# Changing a nanobody's contacts with FdhD

The surface this nanobody covers on FdhD, the formate dehydrogenase accessory sulfurtransferase of Thermus scotoductus, is a largely hydrophobic set of strands bordered by loops and a few charged side chains. Structures and binding outcomes here are computed predictions, not measurements.

Target sequence: MAGGRRGGGRGPTRGIHGAALFDLSGQLLYLNEDIGRHNAVDRLAGYMLLEGVRPPVLLAVTGRVSQEMAAKAIGTGAVLLASRTGATAPAVSLAQRYGLALAAYVRPTGYRLYAPGGMPVPEGVLRP

Starting nanobody: QVQLVESGGGSVQAGGSLRLSCAASGYTVSDRIMGWFRQAPGKEREGVAALYGLIGFAYYADSVKGRFTVSLDNAKNTVYLQMNSLKPEDTALYYCAAPRSREVIGPSESAMDYWGQGTQVTVSA

In silico complex, binder last:
């Protein structure tokens, strides 16, 4: 595997990351795919700046939440960061410290809440 | 050629249940956005539920939270809307819809490129 990363294939989600921006009602504002999980999130922040979207917002990602990813979410003013996969211990600690709700292993049927956040997650946004 | 075909509509009394199906062809539903919309006579079409398959997220309008559940069967390439505790206000033509692009901007309805013909749900008091 060149560089230890699979190339930009269009097979089932392997090697492709998604990131999505929602308003508090859970309505999708912007969703994109990128081979770089940080780029996918950076595009959400860019969309907010270009379109004048103000926090609070909800973010969702496919990739594992590192400390850096949690910091990006905090920087956007997100009240929730939800991931299809897991989160690292440093990411959870950062989310707890800064009041970011952090949910992992998110699916339509449930999720694991690692940090409750400083604000209530809007009713119906995540369904256990 | 993409086709979305809704089925499972019908007439029920208030408090009853129905399950709608959206069978897709020419479009793989896994890891995609799939939306459910409805339009009552004389009203604008409104979003009811959505499945954001890539990120594992589901959305429900306030009017249906706790009563409706969206789900997916990858083997059948089909999305479902389970509707419980139906009310007369749920009477509408129900559509499933999906975007062509994997980069989606704006409100969910405006992002939808493929639409089914709809299935009628009628809930009597």
């Amino acid at each position: 595997m060149a560089g230890g990363r699979r190339g930009g294939g269009r097979g089932p989600t392997r090697g492709i990351h998604g990131a999505a921006l929602f308003d508090l009602s859970g309505q999708l504002l912007y969703l994109n795919e990128d081979i770089g999980r940080h780029n996918a999130v950076d595009r959400l922040a860019g969309y907010m700046l270009l379109e004048g979207v103000r926090p609070p917002v909800l973010l969702a990602v496919t990739g594992r939440v590192s400390q850096e990813m949690a910091a990006k979410a905090i920087g956007t003013g997100a009240v929730l960061l939800a991931s299809r996969t897991g989160a690292t211990a440093p990411a959870v600690s950062l989310a707890q410290r800064y009041g970011l709700a952090l949910a992992a292993y998110v699916r339509p049927t449930g999720y694991r809440l690692y940090a409750p956040g400083g604000m209530p997650v809007p009713e119906g946004v995540l369904r256990p | 050629q993409v086709q979305l075909v809704e089925s499972g509509g019908g007439s029920v009394q208030a408090g009853g249940s129905l399950r709608l199906s959206c069978a897709a062809s020419g479009y793989t539903v896994s890891d995609r956005i799939m939306g459910w919309f409805r339009q009552a006579p004389g009203k604008e079409r409104e979003g009811v539920a959505a499945l954001y398959g890539l990120i594992g997220f589901a959305y429900y309008a306030d009017s249906v939270k706790g009563r409706f559940t969206v789900s997916l069967d990858n083997a059948k390439n089909t999305v479902y809307l389970q509707m419980n505790s139906l009310k007369p206000e749920d009477t509408a033509l129900y559509y499933c819809a999906a975007p062509r692009s994997r980069e989606v901007i704006g409100p969910s309805e405006s992002a939808m490129d493929y639409w089914g013909q709809g299935t009628q749900v009628t809930v009597s008091a």

Numbering runs sequentially along each chain, not by an antibody scheme. The nanobody's CDR2 lies over target Ala20, Phe22 and Ala60, while CDR3 pairs with the strand containing target Leu29 and Leu31. Each variant is made from, and compared with, the best design so far, called the template. Changed residues always belong to the nanobody.

## Phe57 to His and Tyr59 to Gly

This variant scores far below the starting design and has no reliable pose. In CDR2, Phe57 rests against target Phe22, Val106, Val125 and Leu126, and Tyr59 hydrogen-bonds to target Gln27. A polar ring probably suits that greasy patch poorly, and glycine has no side chain, but their effects cannot be separated.

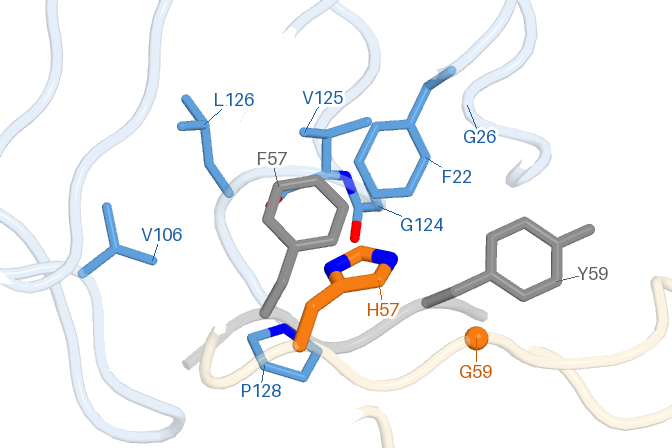
Phe57 to His and Tyr59 to Gly near target Phe22, Gly26 and Val125, with old side chains gray, new ones orange and target residues blue. Here and below, any dashes link polar atoms that lie close in one sampled model; some don't hold up in repeat predictions, and the text doesn't count them.

## Tyr52 to Val and Arg102 to Tyr

The pair ranks much lower, and the prediction cannot place it with confidence. The changes remove a CDR2 ring lying against target Phe22 and Leu28 and a CDR3 salt bridge to target Glu33. Either loss could matter.

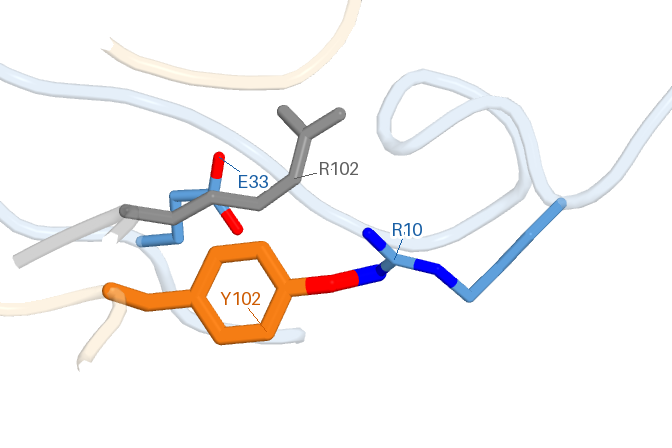
Arg102 to Tyr, with target Arg10 and Glu33.

## Ile55 to Val

Valine comes out far ahead in the prediction and enters the template. This CDR2 position keeps its contacts with target Ala20, Phe22 and Ala60 and adds Val61, while nanobody Pro107 now meets target Leu28. Being one carbon shorter may let valine seat more comfortably against the strands.

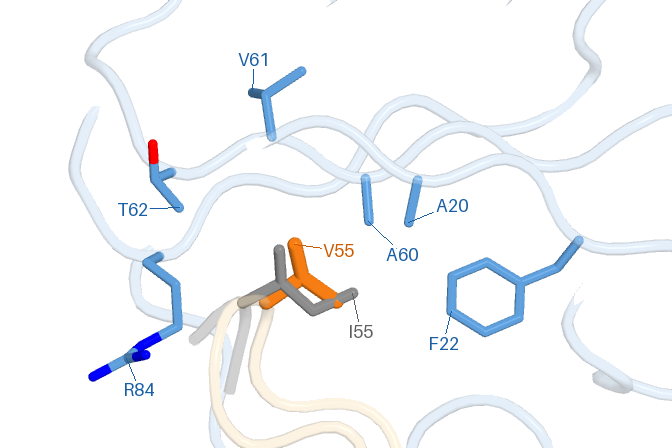
Ile55 to Val among target Ala20, Phe22, Ala60 and Val61.

## Ala58 to Thr and Pro107 to Asn

The variant is superior by the score, and both changes are carried forward. In CDR2, Ala58 only grazes target Gly124 and Val125, whereas threonine hydrogen-bonds to their backbone and also pairs its own backbone with Val125. In CDR3, Asn107 gives up most of proline's packing on target Leu28. The new bonds are a plausible source of the gain, though neither change is tested alone.

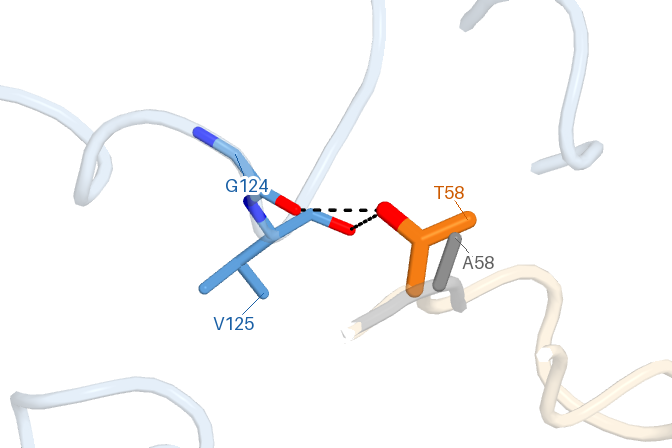
Ala58 to Thr beside target Gly124 and Val125.

## Tyr59 to Phe

Phenylalanine scores below the template. The ring still lies against target Gln27 but, lacking a hydroxyl, cannot hydrogen-bond to it. A wholly nonpolar ring may be a poorer partner for this polar loop residue.

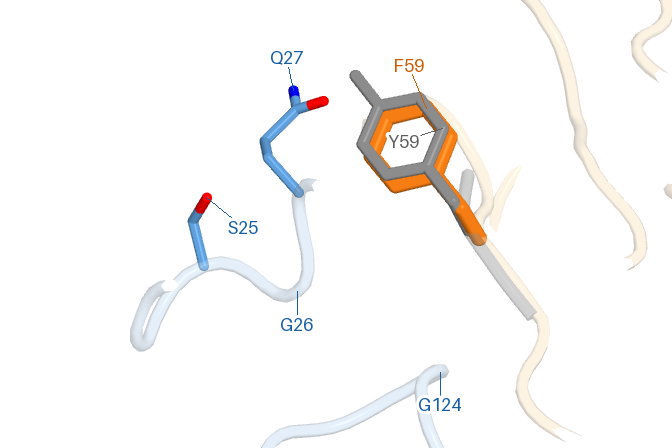
Tyr59 to Phe beside target Gly26 and Gln27.

## Ile33 to Pro and Tyr52 to Leu

This combination falls far behind in the prediction, with no dependable pose. In the template, CDR1's Ile33 touches target Leu31, and Tyr52 covers target Phe22 and Leu28. Proline may distort the backbone, or leucine may be a poor substitute for a flat ring.

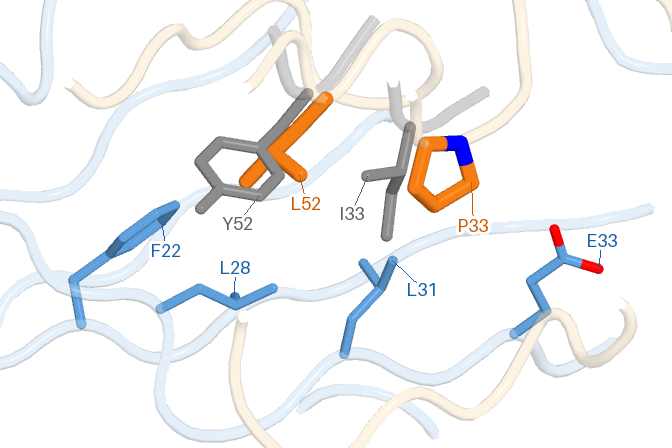
Ile33 to Pro and Tyr52 to Leu, with target Phe22, Leu28 and Leu31.

## Tyr59 to Pro

Proline ranks much lower. It touches target Gly26 and abandons Gln27, while nanobody Val55 loses target Phe22. Despite new contacts nearby, including a backbone bond from framework Tyr60 to target Gly124, the rigid residue appears to pull CDR2 out of its fit.

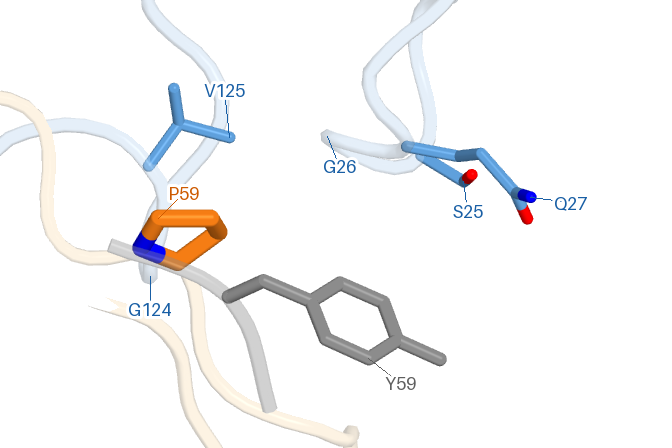
Tyr59 to Pro near target Gly26, Gln27 and Gly124.

## Tyr52 to Phe and Phe57 to Ile

By the score, this variant is greatly inferior. Phe52 keeps tyrosine's contacts with target Phe22 and Leu28. Ile57 holds target Phe22, Val125 and Leu126 but no longer reaches Leu58, Ala60, Ala82 or Val106. That shrunken footprint makes position 57 the likelier cause.

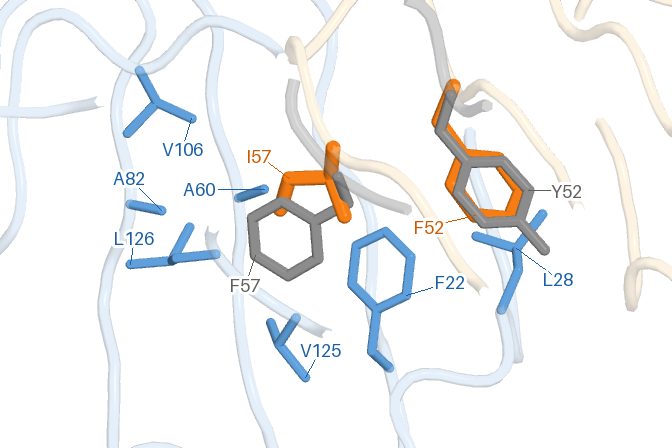
Tyr52 to Phe and Phe57 to Ile, with target Phe22, Leu28, Ala82 and Val106.

## Ile33 to Leu and Glu103 to Gln

These changes score far below the template and leave the pose uncertain. Leucine moves the branch of a side chain that touches target Leu31. Glutamine neutralizes a CDR3 residue that hydrogen-bonds to target Tyr30 and rests on Asn32. Both look conservative, and contacts cannot show which matters.

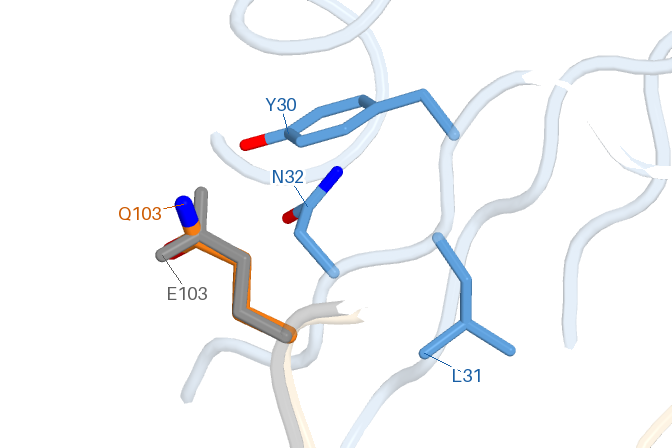
Glu103 to Gln beside target Tyr30, Leu31 and Asn32.

## Tyr59 to Ser and Arg102 to His

The variant ranks about level, so the template stays. Ser59 only brushes target Gln27, and His102 replaces the salt bridge to target Glu33 with a hydrogen bond. Neither original bond seems indispensable, although new contacts, from nanobody Val55 to target Val61 and nanobody Ile105 to target Tyr30, may compensate.

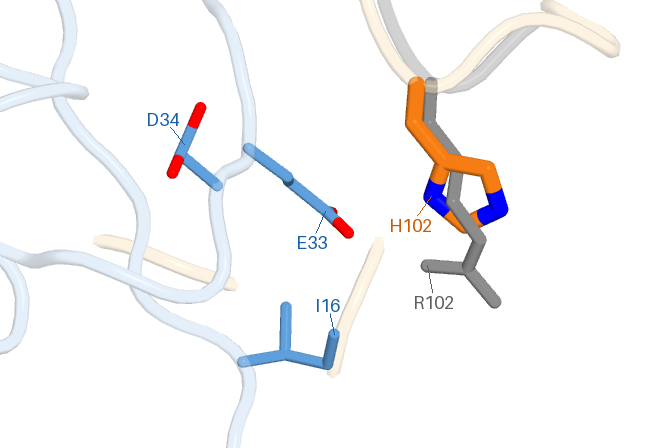
Arg102 to His near target Ile16, Glu33 and Asp34.

## Val55 to Ile and Ala111 to Asp

This pair comes out far behind in the prediction. Ile55 loses target Ala20, and nanobody Leu51 leaves target Pro108. Position 111 in CDR3 has no lasting target contact as either residue, so any effect of its new charge is unexplained by contacts.

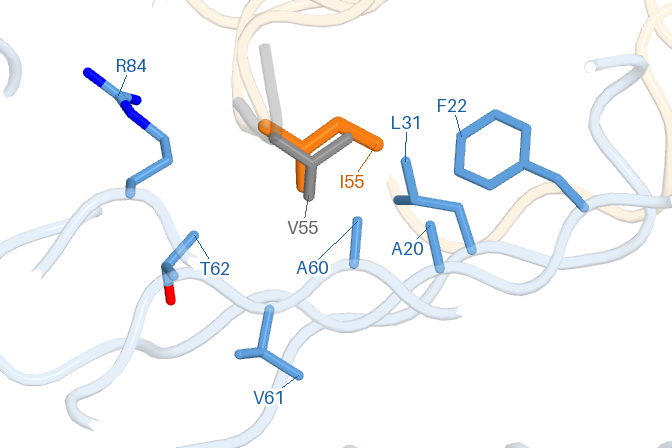
Val55 to Ile among target Ala20, Phe22 and Ala60.

## Arg32 to Lys and Gly53 to Ala

The result is greatly inferior by the score. Lysine keeps the charge in CDR1 but loses arginine's salt bridge to target Glu33. In CDR2, Ala53 loses glycine's backbone hydrogen bond to target Arg84. Both losses could contribute.

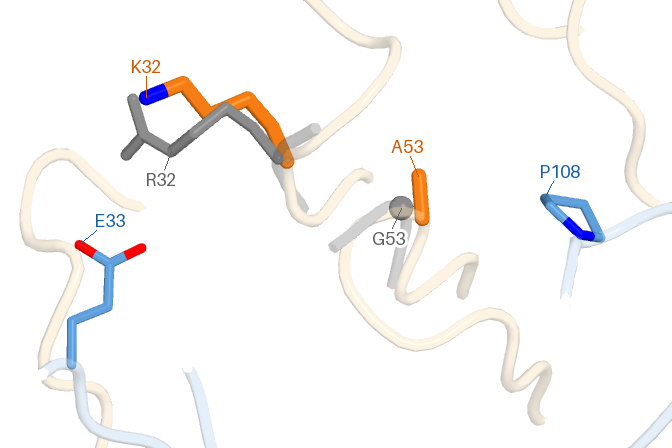
Arg32 to Lys and Gly53 to Ala, with target Glu33 and Pro108.

## Glu103 to Arg

Reversing this charge ranks much lower. Arginine still touches target Asn32 but loses both the hydrogen bond and the packing with Tyr30. A carboxylate readily accepts a bond from a tyrosine hydroxyl, a role arginine's side chain cannot fill, which may explain the drop.

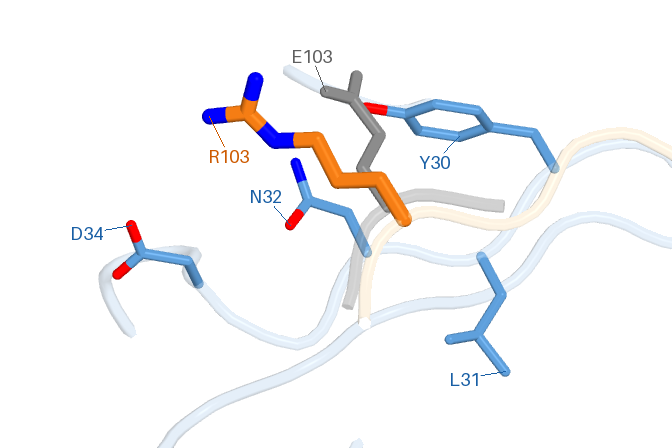
Glu103 to Arg beside target Tyr30, Asn32 and Asp34.

## Arg102 to Tyr

On its own, this change scores far below the template. Tyrosine rests on target Arg5 and Glu33, but the salt bridge and backbone bond to Glu33 disappear, along with the Asp34 contact. Since histidine bonds to Glu33 in a variant that holds level, a polar link there may matter more than charge itself.

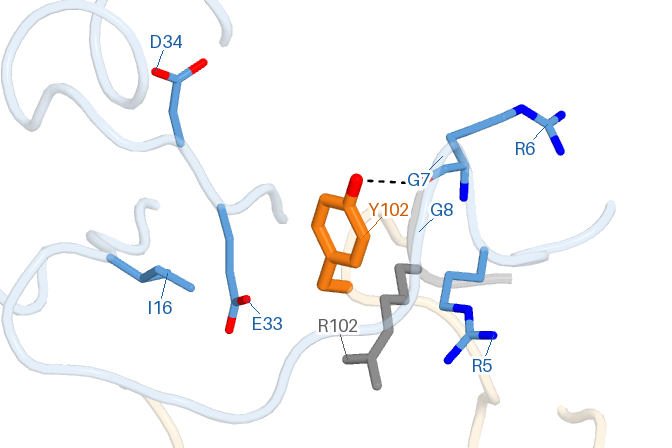
Arg102 to Tyr, with target Arg5, Glu33 and Asp34.

## Val55 to Ile

Restoring isoleucine alone comes out behind in the prediction. It again loses target Ala20, while nanobody Phe57 leaves target Leu58 and nanobody Thr58 loses a hydrogen bond to target Val125. The extra carbon seems to shift its CDR2 neighbors. The drop is smaller than with Asp111, suggesting that aspartate adds a cost.

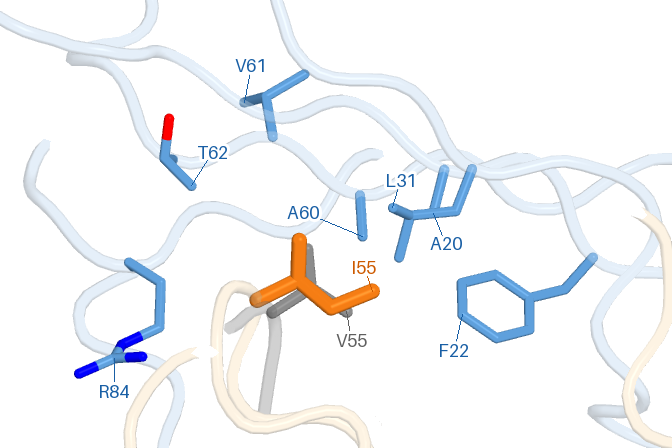
Val55 to Ile, with target Ala20, Phe22, Ala60 and Val61.

## Gly53 to Trp and Val55 to Tyr

The variant scores about the same as the template and is not kept. Trp53 retains the backbone bond to target Arg84 and reaches Pro108. Tyr55 leaves target Phe22, spreads across Gly18, Ala19, Leu31 and Thr62, and hydrogen-bonds to Glu33. Large rings evidently can fit, but nanobody Leu54 loses its backbone bond to target Arg84, perhaps offsetting the gains.

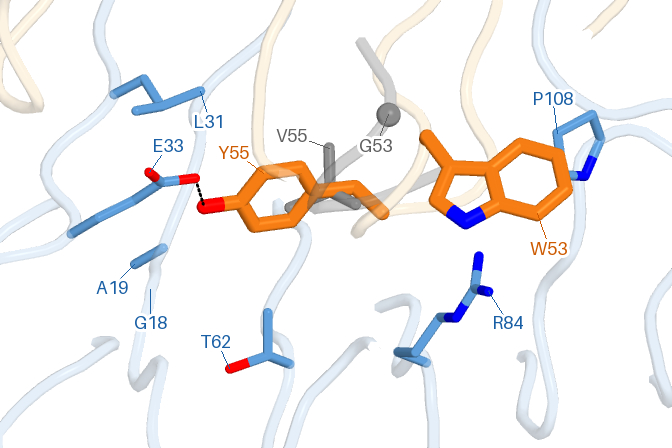
Gly53 to Trp and Val55 to Tyr near target Gly18, Glu33, Arg84 and Pro108.

## Ile33 to Val and Tyr52 to Phe

This variant ranks higher and becomes the template. Val33 barely reaches target Leu31, and Phe52 stays on target Phe22 and Leu28. CDR3 gains contacts: Val104 meets target Leu28, Ile105 meets target Tyr30, and Asn107 bonds to the target backbone at Leu28. The trimmed side chains may let that loop settle, though neither earns credit alone. The gain comes despite losing nanobody Arg32's salt bridge to target Glu33.

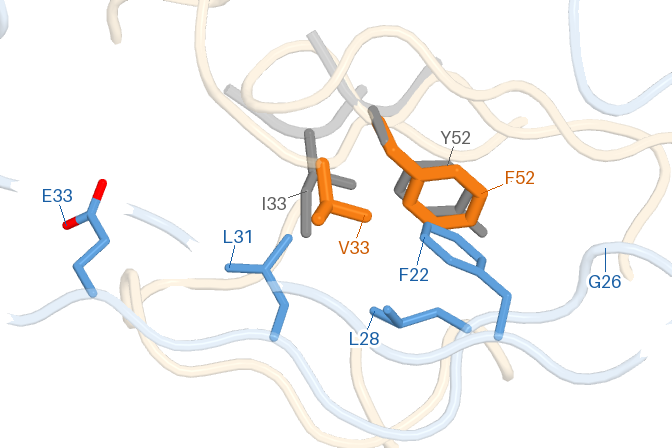
Ile33 to Val and Tyr52 to Phe, with target Phe22, Leu28 and Leu31.

## Gly53 to Glu and Val55 to Phe

The pair is inferior by the score. Glu53 adds a salt bridge to target Arg84, and Phe55 spreads from target Gly18 to Thr62 while leaving Phe22. Nanobody Leu54 again loses its backbone bond to target Arg84, and nanobody Ile105 leaves target Tyr30. The added contacts apparently do not repay those displaced.

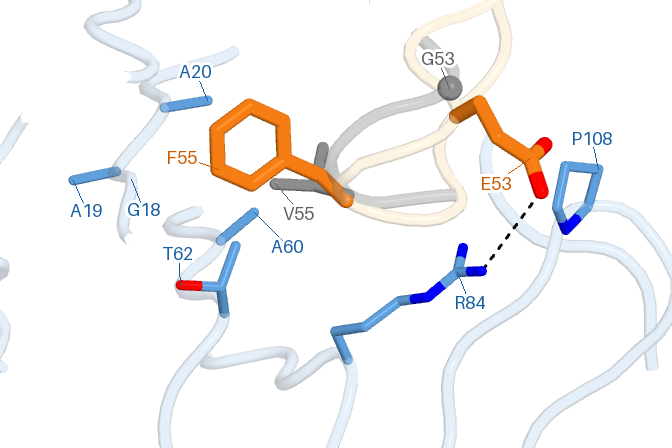
Gly53 to Glu and Val55 to Phe near target Ala20, Thr62 and Arg84.

## What FdhD wants from a binder

The best design carries Ile33 to Val, Tyr52 to Phe, Ile55 to Val, Ala58 to Thr and Pro107 to Asn. It scores far above the start, with a confidently predicted interface.

Final nanobody: QVQLVESGGGSVQAGGSLRLSCAASGYTVSDRVMGWFRQAPGKEREGVAALFGLVGFTYYADSVKGRFTVSLDNAKNTVYLQMNSLKPEDTALYYCAAPRSREVIGNSESAMDYWGQGTQVTVSA

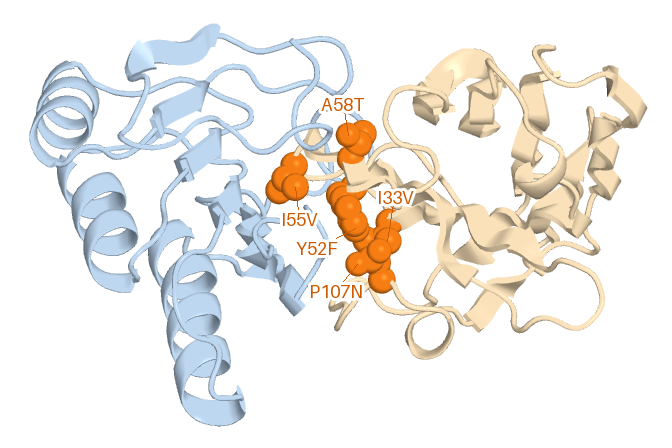
The final complex, with the target pale blue, the nanobody pale orange and side chains that differ from the start as orange spheres.

The predictions favor a hydrophobic CDR2 around target Phe22, with aromatic rings at nanobody positions 52 and 57 and valine rather than isoleucine at 55. Backbone bonds frame this core, from nanobody Gly53 and Leu54 to target Arg84, from Thr58 to target Gly124 and Val125, and from Val104 and Gly106 to target Leu31 and Leu29.

At the rim, they favor polar partners: nanobody Glu103 for target Tyr30, Arg102 for target Glu33, and Tyr59 for target Gln27, although His102 and Ser59 are tolerated together. Valine at nanobody position 33 and asparagine at 107 belong to favored pairs.

They disfavor proline or phenylalanine at nanobody position 59, tyrosine at 102 and arginine at 103, and probably any loss of the rings at 52 and 57. Larger residues at 53 and 55 together add contacts without improving predicted binding.